# A nanobody against a Spo0A homolog: questions and answers

## The target and its site

Q: What is the target?

A: It is the stage 0 sporulation protein A homolog from Enterocloster bolteae, shown here as a sequence that may be one domain of the protein. Spo0A proteins are response regulators that control entry into sporulation.

Target sequence: METRILIVSKDSYLRNQLYQILYTASYDCYLASTRLAASVICKMFTPDVIMIDIILPFRDIAELLKMVPADCSCNVIAIKPNLFPQPLIDYDIKYNLSQPLDYSSTMNLFSTLPNQP

Q: What is the binder, and where does it sit?

A: The binder is a nanobody, a single antibody domain that meets its target mainly through three loops, CDR1, CDR2 and CDR3. Residues are numbered sequentially along each chain, not by an antibody scheme.

Starting nanobody: QVQLVESGGGVVQPGRSLRLSCAASGSLFNLLEMGWYRQAPGKQRELVASIKTVGGITNYADSVKGRFTISRDNSKNTMYLQMNSLKPEDTAVYYCYAKVFYFEGDDYPRKIDYWGQGTQVTVSS

Predicted starting complex, target first:
Amino acid sequence: METRILIVSKDSYLRNQLYQILYTASYDCYLASTRLAASVICKMFTPDVIMIDIILPFRDIAELLKMVPADCSCNVIAIKPNLFPQPLIDYDIKYNLSQPLDYSSTMNLFSTLPNQP
Amino acid sequence: QVQLVESGGGVVQPGRSLRLSCAASGSLFNLLEMGWYRQAPGKQRELVASIKTVGGITNYADSVKGRFTISRDNSKNTMYLQMNSLKPEDTAVYYCYAKVFYFEGDDYPRKIDYWGQGTQVTVSS
Repeated sequence: METRILIVSKDSYLRNQLYQILYTASYDCYLASTRLAASVICKMFTPDVIMIDIILPFRDIAELLKMVPADCSCNVIAIKPNLFPQPLIDYDIKYNLSQPLDYSSTMNLFSTLPNQP
Repeated sequence: QVQLVESGGGVVQPGRSLRLSCAASGSLFNLLEMGWYRQAPGKQRELVASIKTVGGITNYADSVKGRFTISRDNSKNTMYLQMNSLKPEDTAVYYCYAKVFYFEGDDYPRKIDYWGQGTQVTVSS
């Protein structure tokens, strides 16, 4: 049973970095650069984890969060830029990672997520 | 493009050691892992060992665990396979490989393998 992870980001460097980390952890990765592409993937299945680049417009993030079923065990992680990160209380996302990412810190966060694989 | 150059093969007696090297060059930004496959005459190619670019996690075939060690020198983009306690059944052509990914639009990442030319390892009295 592979853990399915959806990465939502337009940043090619961030996407490459995340893919390499998640590949090393043997996760099954899906990618979307837009809210619409992410919506298509979510209609096909509910990912176990959704990693959202917070540079996306707030409205797009809000629409993506509405697509997660209330009774699903999907975990949502916000990925914050390495510049002065503002607290993201308005996004109602419990978990976050600050750039730059590395394997250890990413896996450490994953180990704390509820309903792991 | 990724280019792989293998070295270190040869003829050795059972119980001896060899060290294979694989130097990688080219576009390595999207490199996921490197490793070794081997193919003996009349047999299917089999994975021997692999090492991930990120995290350095290794994987070994059961037949070589405890005898072979894969490692990588990041500064030289060179991968090594230390082969100890060699047996006649280790005789094969050893191929270095590199797995690279790329994104095609917003779709699922695609992977491609690059291969070296192969180096002969012969374990014989």

The site on the target centers on a helix running from Tyr13 to Thr24, rich in tyrosine but also carrying Arg15, Asn16 and Gln20. Beside it lie a strand, Cys29 to Ala32, and the loop residue Ser33. Target Tyr103 adds another aromatic surface.

Q: How are the mutants judged?

A: Structures and outcomes alike are computed, not measured: each effect on binding is inferred from how a structure prediction model rates the interface. Each mutant is compared with the parent, the best design so far, and replaces it only if it is predicted to be better.

## CDR1 against the helix, and the CDR3 tip

Q: Leu32 sits in CDR1 of the binder. What does the mutation Leu32→Thr do?

A: It brings a large predicted loss, so the parent stays. In the parent, Leu32 lies against target Tyr19, Gln20 and Tyr23. With threonine the model no longer settles on a reliable binding arrangement, so no new contacts can be read. The likely reason is that threonine is smaller and more polar, a poor substitute for a greasy side chain between tyrosines.

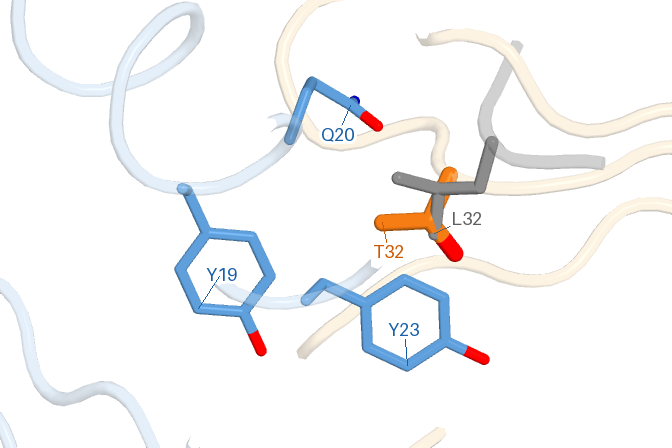
Close-up of Leu32→Thr, with the old side chain in gray, the new one in orange, and target Tyr19, Gln20 and Tyr23 in blue. Each close-up shows one of several predicted models, with close polar atoms joined by dashes; a bond that most other predictions lack is treated as absent in the text.

Q: Glu104 lies in CDR3. What follows from Glu104→Asp?

A: The mutant is predicted to be neutral, and the parent is kept. Neither the glutamate nor the aspartate makes a lasting contact with the target. The mutation also keeps the negative charge and only shortens the side chain, which probably explains why so little changes.

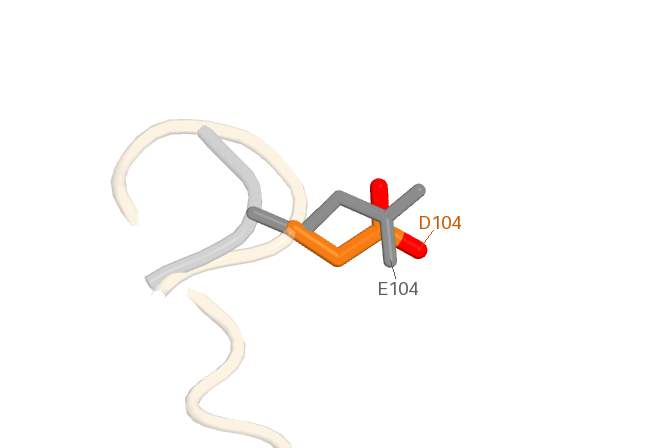
Close-up of Glu104→Asp, where no target residue is close enough to be drawn.

## CDR2 and the base of CDR3

Q: Gly55 is in CDR2. How does the mutant Gly55→Trp fare?

A: It is predicted to destabilize the complex, and the parent remains. Glycine only grazes target Tyr103, whereas tryptophan lies against both Tyr103 and Ser104. Binder Asp106 also gains contacts with target Ala32 and Ser33. Yet the neighboring Val54 loses its backbone hydrogen bond to target Thr24. The bulk of tryptophan may disturb this part of the loop, so added surface does not pay here.

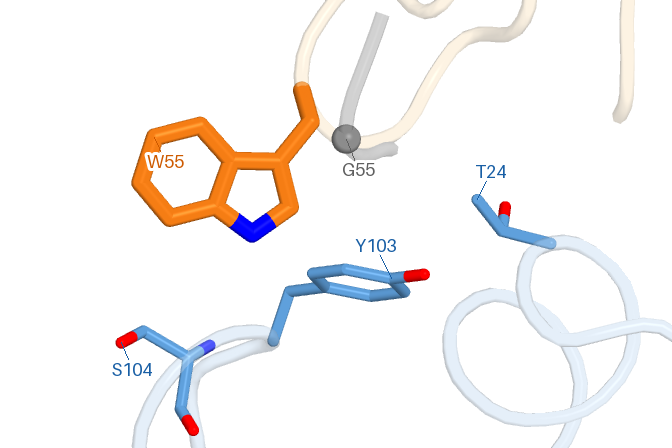
Close-up of Gly55→Trp, with target Thr24, Tyr103 and Ser104 drawn.

Q: Next door in CDR2 is Val54. What does Val54→Trp do?

A: It gives a predicted loss, and the parent is unchanged. Valine packs against target Gln20, Ile21 and Tyr103, and its backbone hydrogen-bonds to Thr24. Tryptophan reaches Gln17, Gln20 and Ile21 instead, giving up both Tyr103 and the Thr24 bond. In CDR1, Leu31 also loses its backbone hydrogen bond to target Gln20. The side chain is probably too large for the space valine fills.

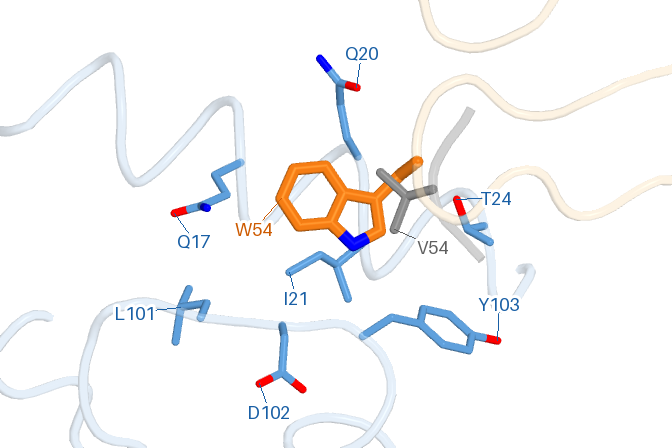
Close-up of Val54→Trp, with target residues including Gln17, Gln20, Ile21, Thr24 and Tyr103 drawn.

Q: Lys111 stands near the base of CDR3. What is the effect of Lys111→Gly?

A: The mutant shows a predicted loss, and the parent carries on. Lysine makes only light contact with target Tyr19 and Tyr23, and glycine makes none that lasts. Removing the whole side chain probably leaves this edge of the interface emptier, though such slight contacts explain the result only in part.

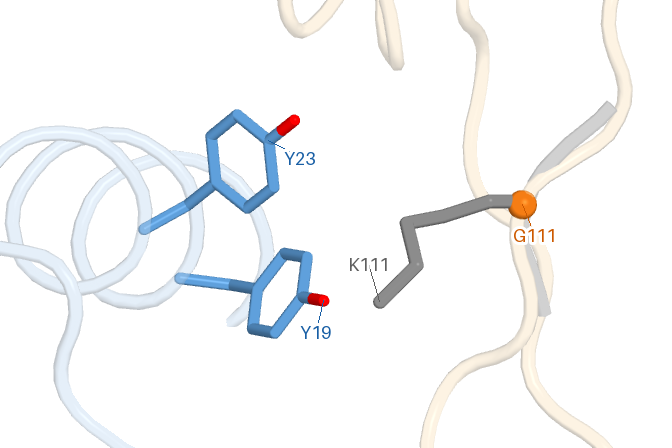
Close-up of Lys111→Gly, with target Tyr19 and Tyr23 drawn.

Q: Back at Val54, what does a small polar side chain do, as in Val54→Asn?

A: It causes a large predicted loss, and the parent holds its place. The valine contacts with target Gln20, Ile21 and Tyr103 cannot be compared with new ones, because the model finds no dependable placement for this mutant. Asparagine's polarity is a plausible cause, since valine offers a hydrophobic surface to Ile21 and Tyr103.

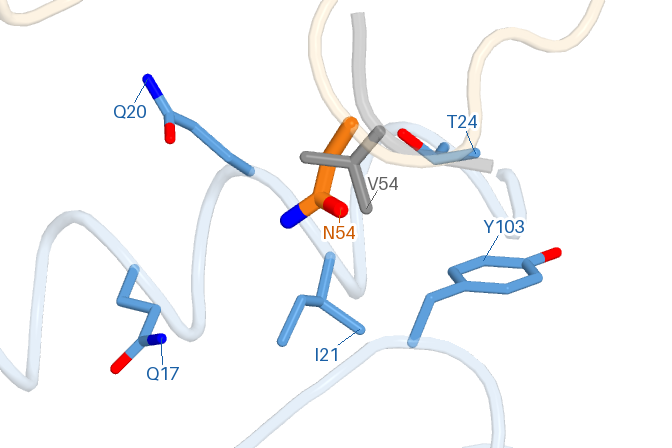
Close-up of Val54→Asn, with target Gln17, Gln20, Ile21, Thr24 and Tyr103 drawn.

Q: And what if the side chain stays hydrophobic but grows slightly, as in Val54→Leu?

A: This too is predicted to destabilize the complex, and the parent stays. Leucine still packs against target Gln20, Ile21 and Tyr103, but the backbone bond to Thr24 is gone. Binder Lys52 now hydrogen-bonds to the backbone of Thr24, while Phe29 loses its backbone bond to Gln20 and Leu32 its packing there. Even a modest increase in size seems to be poorly tolerated.

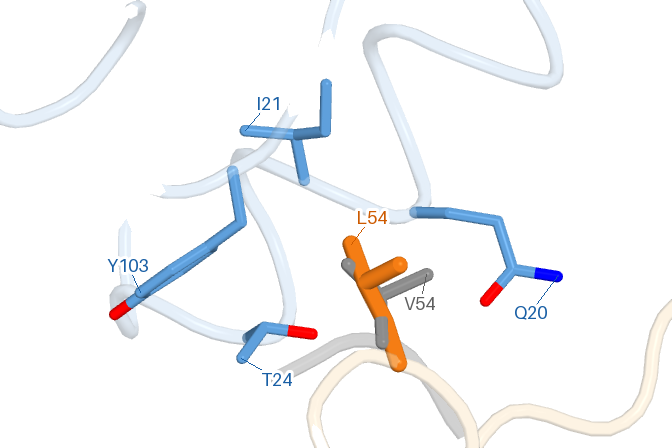
Close-up of Val54→Leu, with target Gln20, Ile21, Thr24 and Tyr103 drawn.

## CDR3 across the helix and strand

Q: Phe101 is a CDR3 aromatic. What happens in the mutant Phe101→Asp?

A: There is a large predicted loss, and the parent is retained. Phenylalanine packs against target Asn16, Tyr19 and Gln20. With aspartate, the predicted binding arrangement becomes too uncertain to interpret. Replacing an aromatic ring with a small, charged group likely removes the hydrophobic contact this spot relies on.

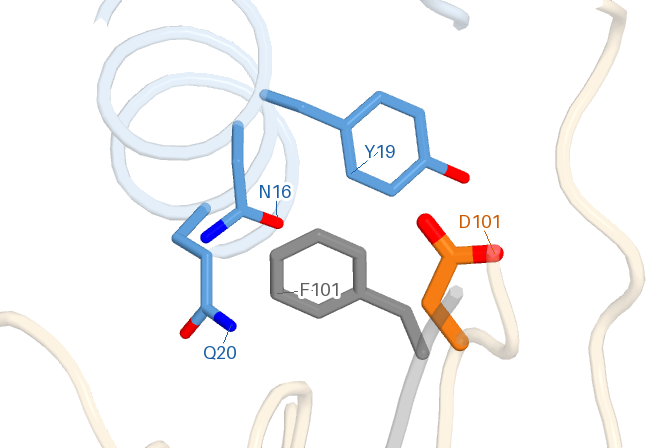
Close-up of Phe101→Asp, with target Asn16, Tyr19 and Gln20 drawn.

Q: Lys111 can also be given the opposite charge. What does Lys111→Glu do?

A: It is predicted to leave binding about level, so the parent is not replaced. Glutamate forms a hydrogen bond to target Tyr19, where lysine only brushes Tyr19 and Tyr23. Asp106 also gains contacts with Ala32 and Ser33. Since glycine is predicted to be worse here and glutamate is not, a polar side chain with some reach may matter more than a positive charge.

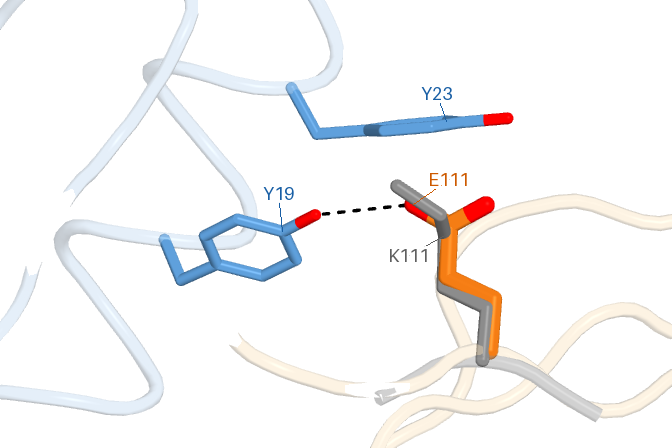
Close-up of Lys111→Glu, with target Tyr19 and Tyr23 drawn.

Q: Tyr108 belongs to the part of CDR3 that faces the target strand. What does Tyr108→Pro do?

A: It brings a predicted gain, and this mutant becomes the new parent. Tyrosine hydrogen-bonds to target Asp28 and packs against Cys29 and Tyr30; proline has no lasting contact of its own. Elsewhere, the backbone of Gly105 bonds to target Arg15, and Asp106 packs against Leu31 and Ala32. The smaller side chain may let neighboring residues come closer, but the contacts do not fully explain the gain.

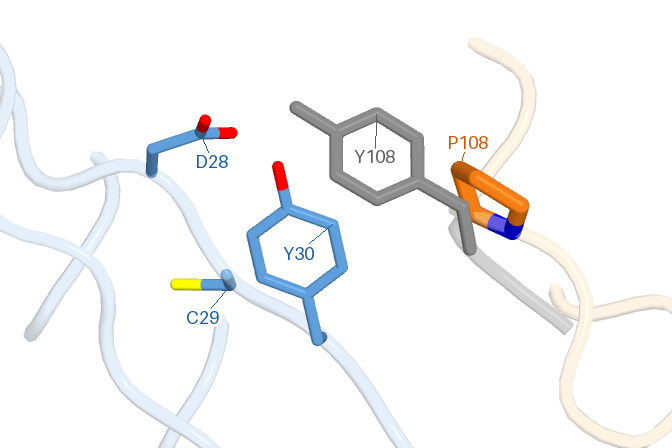
Close-up of Tyr108→Pro, with target Asp28, Cys29 and Tyr30 drawn.

Q: With Pro108 now in the parent, what does Phe101→Ile do?

A: The mutant suffers a large predicted loss, and the Pro108 parent stays. Isoleucine keeps the packing on target Tyr19 but loses Asn16 and Gln20. Backbone bonds from Leu31 to Gln20 and from Gly105 to Arg15 also disappear, despite new packing by Lys99 on Tyr23 and by Asp106 on Ala37. Isoleucine is hydrophobic but not aromatic, which suggests that greasiness alone is not enough.

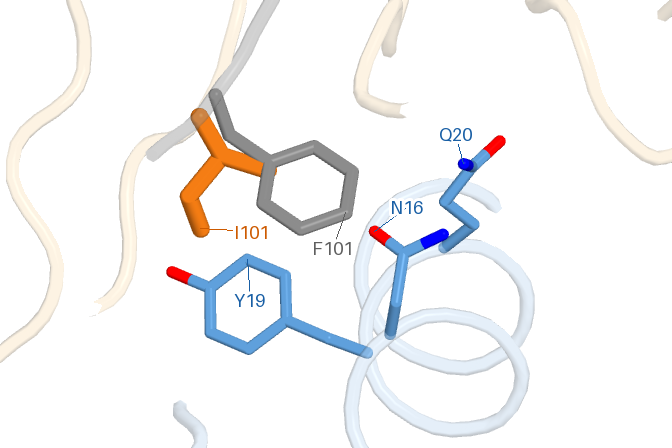
Close-up of Phe101→Ile, with target Asn16, Tyr19 and Gln20 drawn.

Q: Asp107 comes just before Pro108. What does Asp107→Gly do?

A: It is predicted to stabilize the complex, and the mutant becomes the parent, now carrying both Pro108 and Gly107. Aspartate only skims target Leu31, while glycine forms a backbone-to-backbone hydrogen bond with it. Pro108 now packs against Tyr30, and Asp106 against Ala37, although Asp106 gives up a salt bridge with Arg15. Losing a charged side chain may help the loop sit against the strand. The Leu31 bond alone cannot be the whole reason, because it also appears in mutants without a predicted gain.

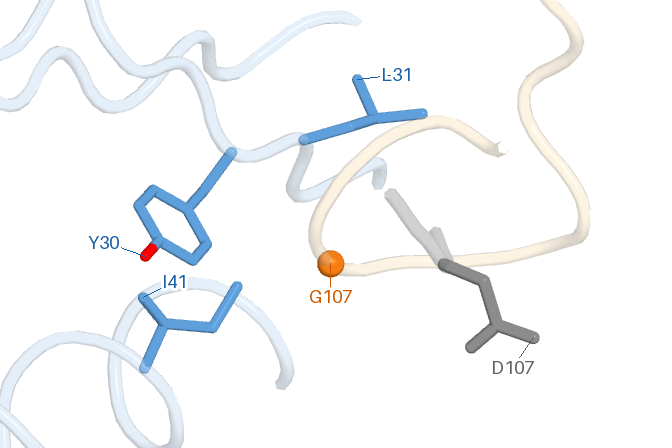
Close-up of Asp107→Gly, with target Tyr30, Leu31 and Ile41 drawn.

Q: Gly105 is nearby in CDR3. What does Gly105→Ser change?

A: The predicted effect is negligible, and the parent is kept. Both glycine and serine touch target Leu31 only faintly. Serine is small, so it probably adds too little to matter.

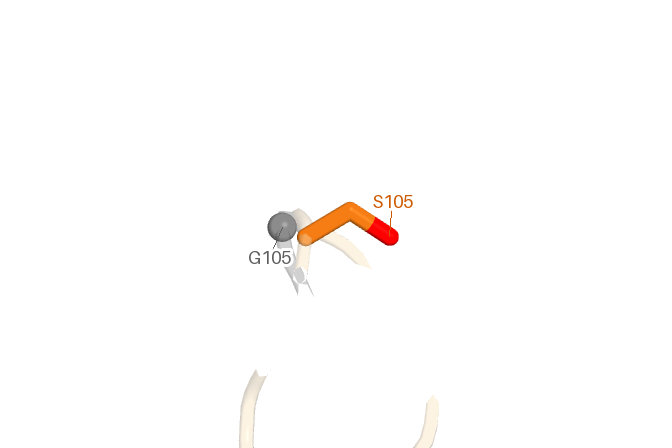
Close-up of Gly105→Ser, where no target residue is close enough to be drawn.

## The CDR1 edge and the CDR3 aromatic

Q: Phe29 is in CDR1. What is the result of Phe29→Ser?

A: The mutant is predicted to match the parent, which stays in place. Phenylalanine packs against target Tyr13 and Asn16, and serine gives up that packing. The backbone hydrogen bond to Gln20 remains, as it does not depend on the side chain. That may be why losing the ring costs so little in the prediction.

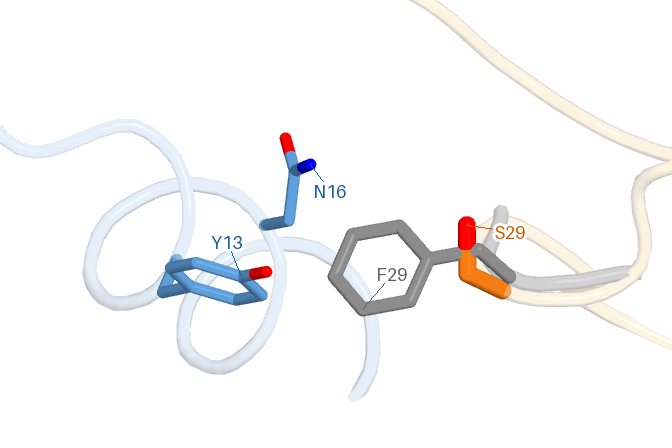
Close-up of Phe29→Ser, with target Tyr13 and Asn16 drawn.

Q: Can another hydrophobic side chain stand in at Phe101, as in Phe101→Leu?

A: The prediction is a large loss, and the parent is unchanged. Leucine still packs against target Asn16 and Tyr19 but not Gln20. Phe103 loses its packing on Tyr19, and Leu31 its backbone bond to Gln20. New contacts from Pro109 to Leu31 and from Lys111 to Tyr19 do not make up for this. As with isoleucine, the missing aromatic ring is the likely cause.

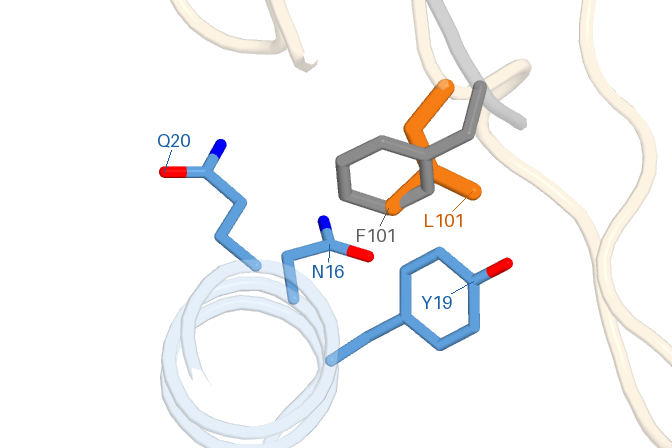
Close-up of Phe101→Leu, with target Asn16, Tyr19 and Gln20 drawn.

## The best design and what this target wants

Q: Which design comes out best?

A: It is the parent carrying Tyr108→Pro + Asp107→Gly, predicted to be far better than the starting nanobody.

Best design: QVQLVESGGGVVQPGRSLRLSCAASGSLFNLLEMGWYRQAPGKQRELVASIKTVGGITNYADSVKGRFTISRDNSKNTMYLQMNSLKPEDTAVYYCYAKVFYFEGDGPPRKIDYWGQGTQVTVSS

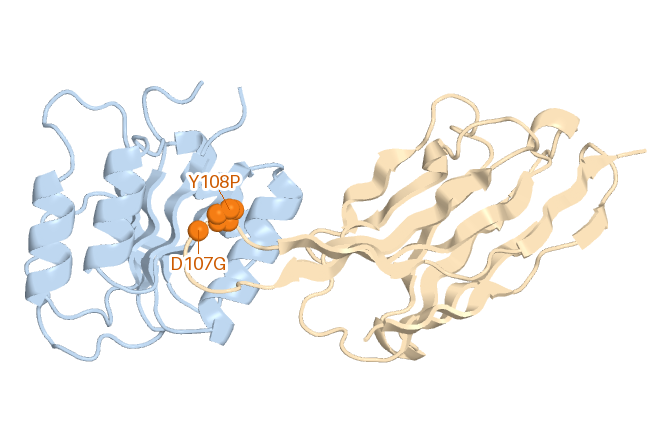
The whole final complex, with the target in pale blue, the binder in pale orange, and the side chains that differ from the start as orange spheres.

Q: What does this target want from a binder?

A: The predictions favor a hydrophobic core set against the target's tyrosine-rich helix. At position 101 they favor phenylalanine: aspartate, isoleucine and leucine all bring large predicted losses. At position 32, leucine is preferred to threonine, the only alternative tried. Position 54 suits valine, compact and hydrophobic, with larger and polar replacements both predicted to be worse. Its neighbor, Gly55, is best not replaced by tryptophan.

Facing the target strand, the predictions favor a slim CDR3, with glycine at 107 and proline at 108. Each brings a predicted gain when added, although Gly107 is tested only with Pro108 already present. At position 111, lysine or glutamate is favored over glycine. Positions 29, 104 and 105 look tolerant of the single changes tried, so they offer room for other needs. Above all, the predictions warn against polar groups in the hydrophobic core, and against assuming that a bulkier side chain or an extra contact means better binding.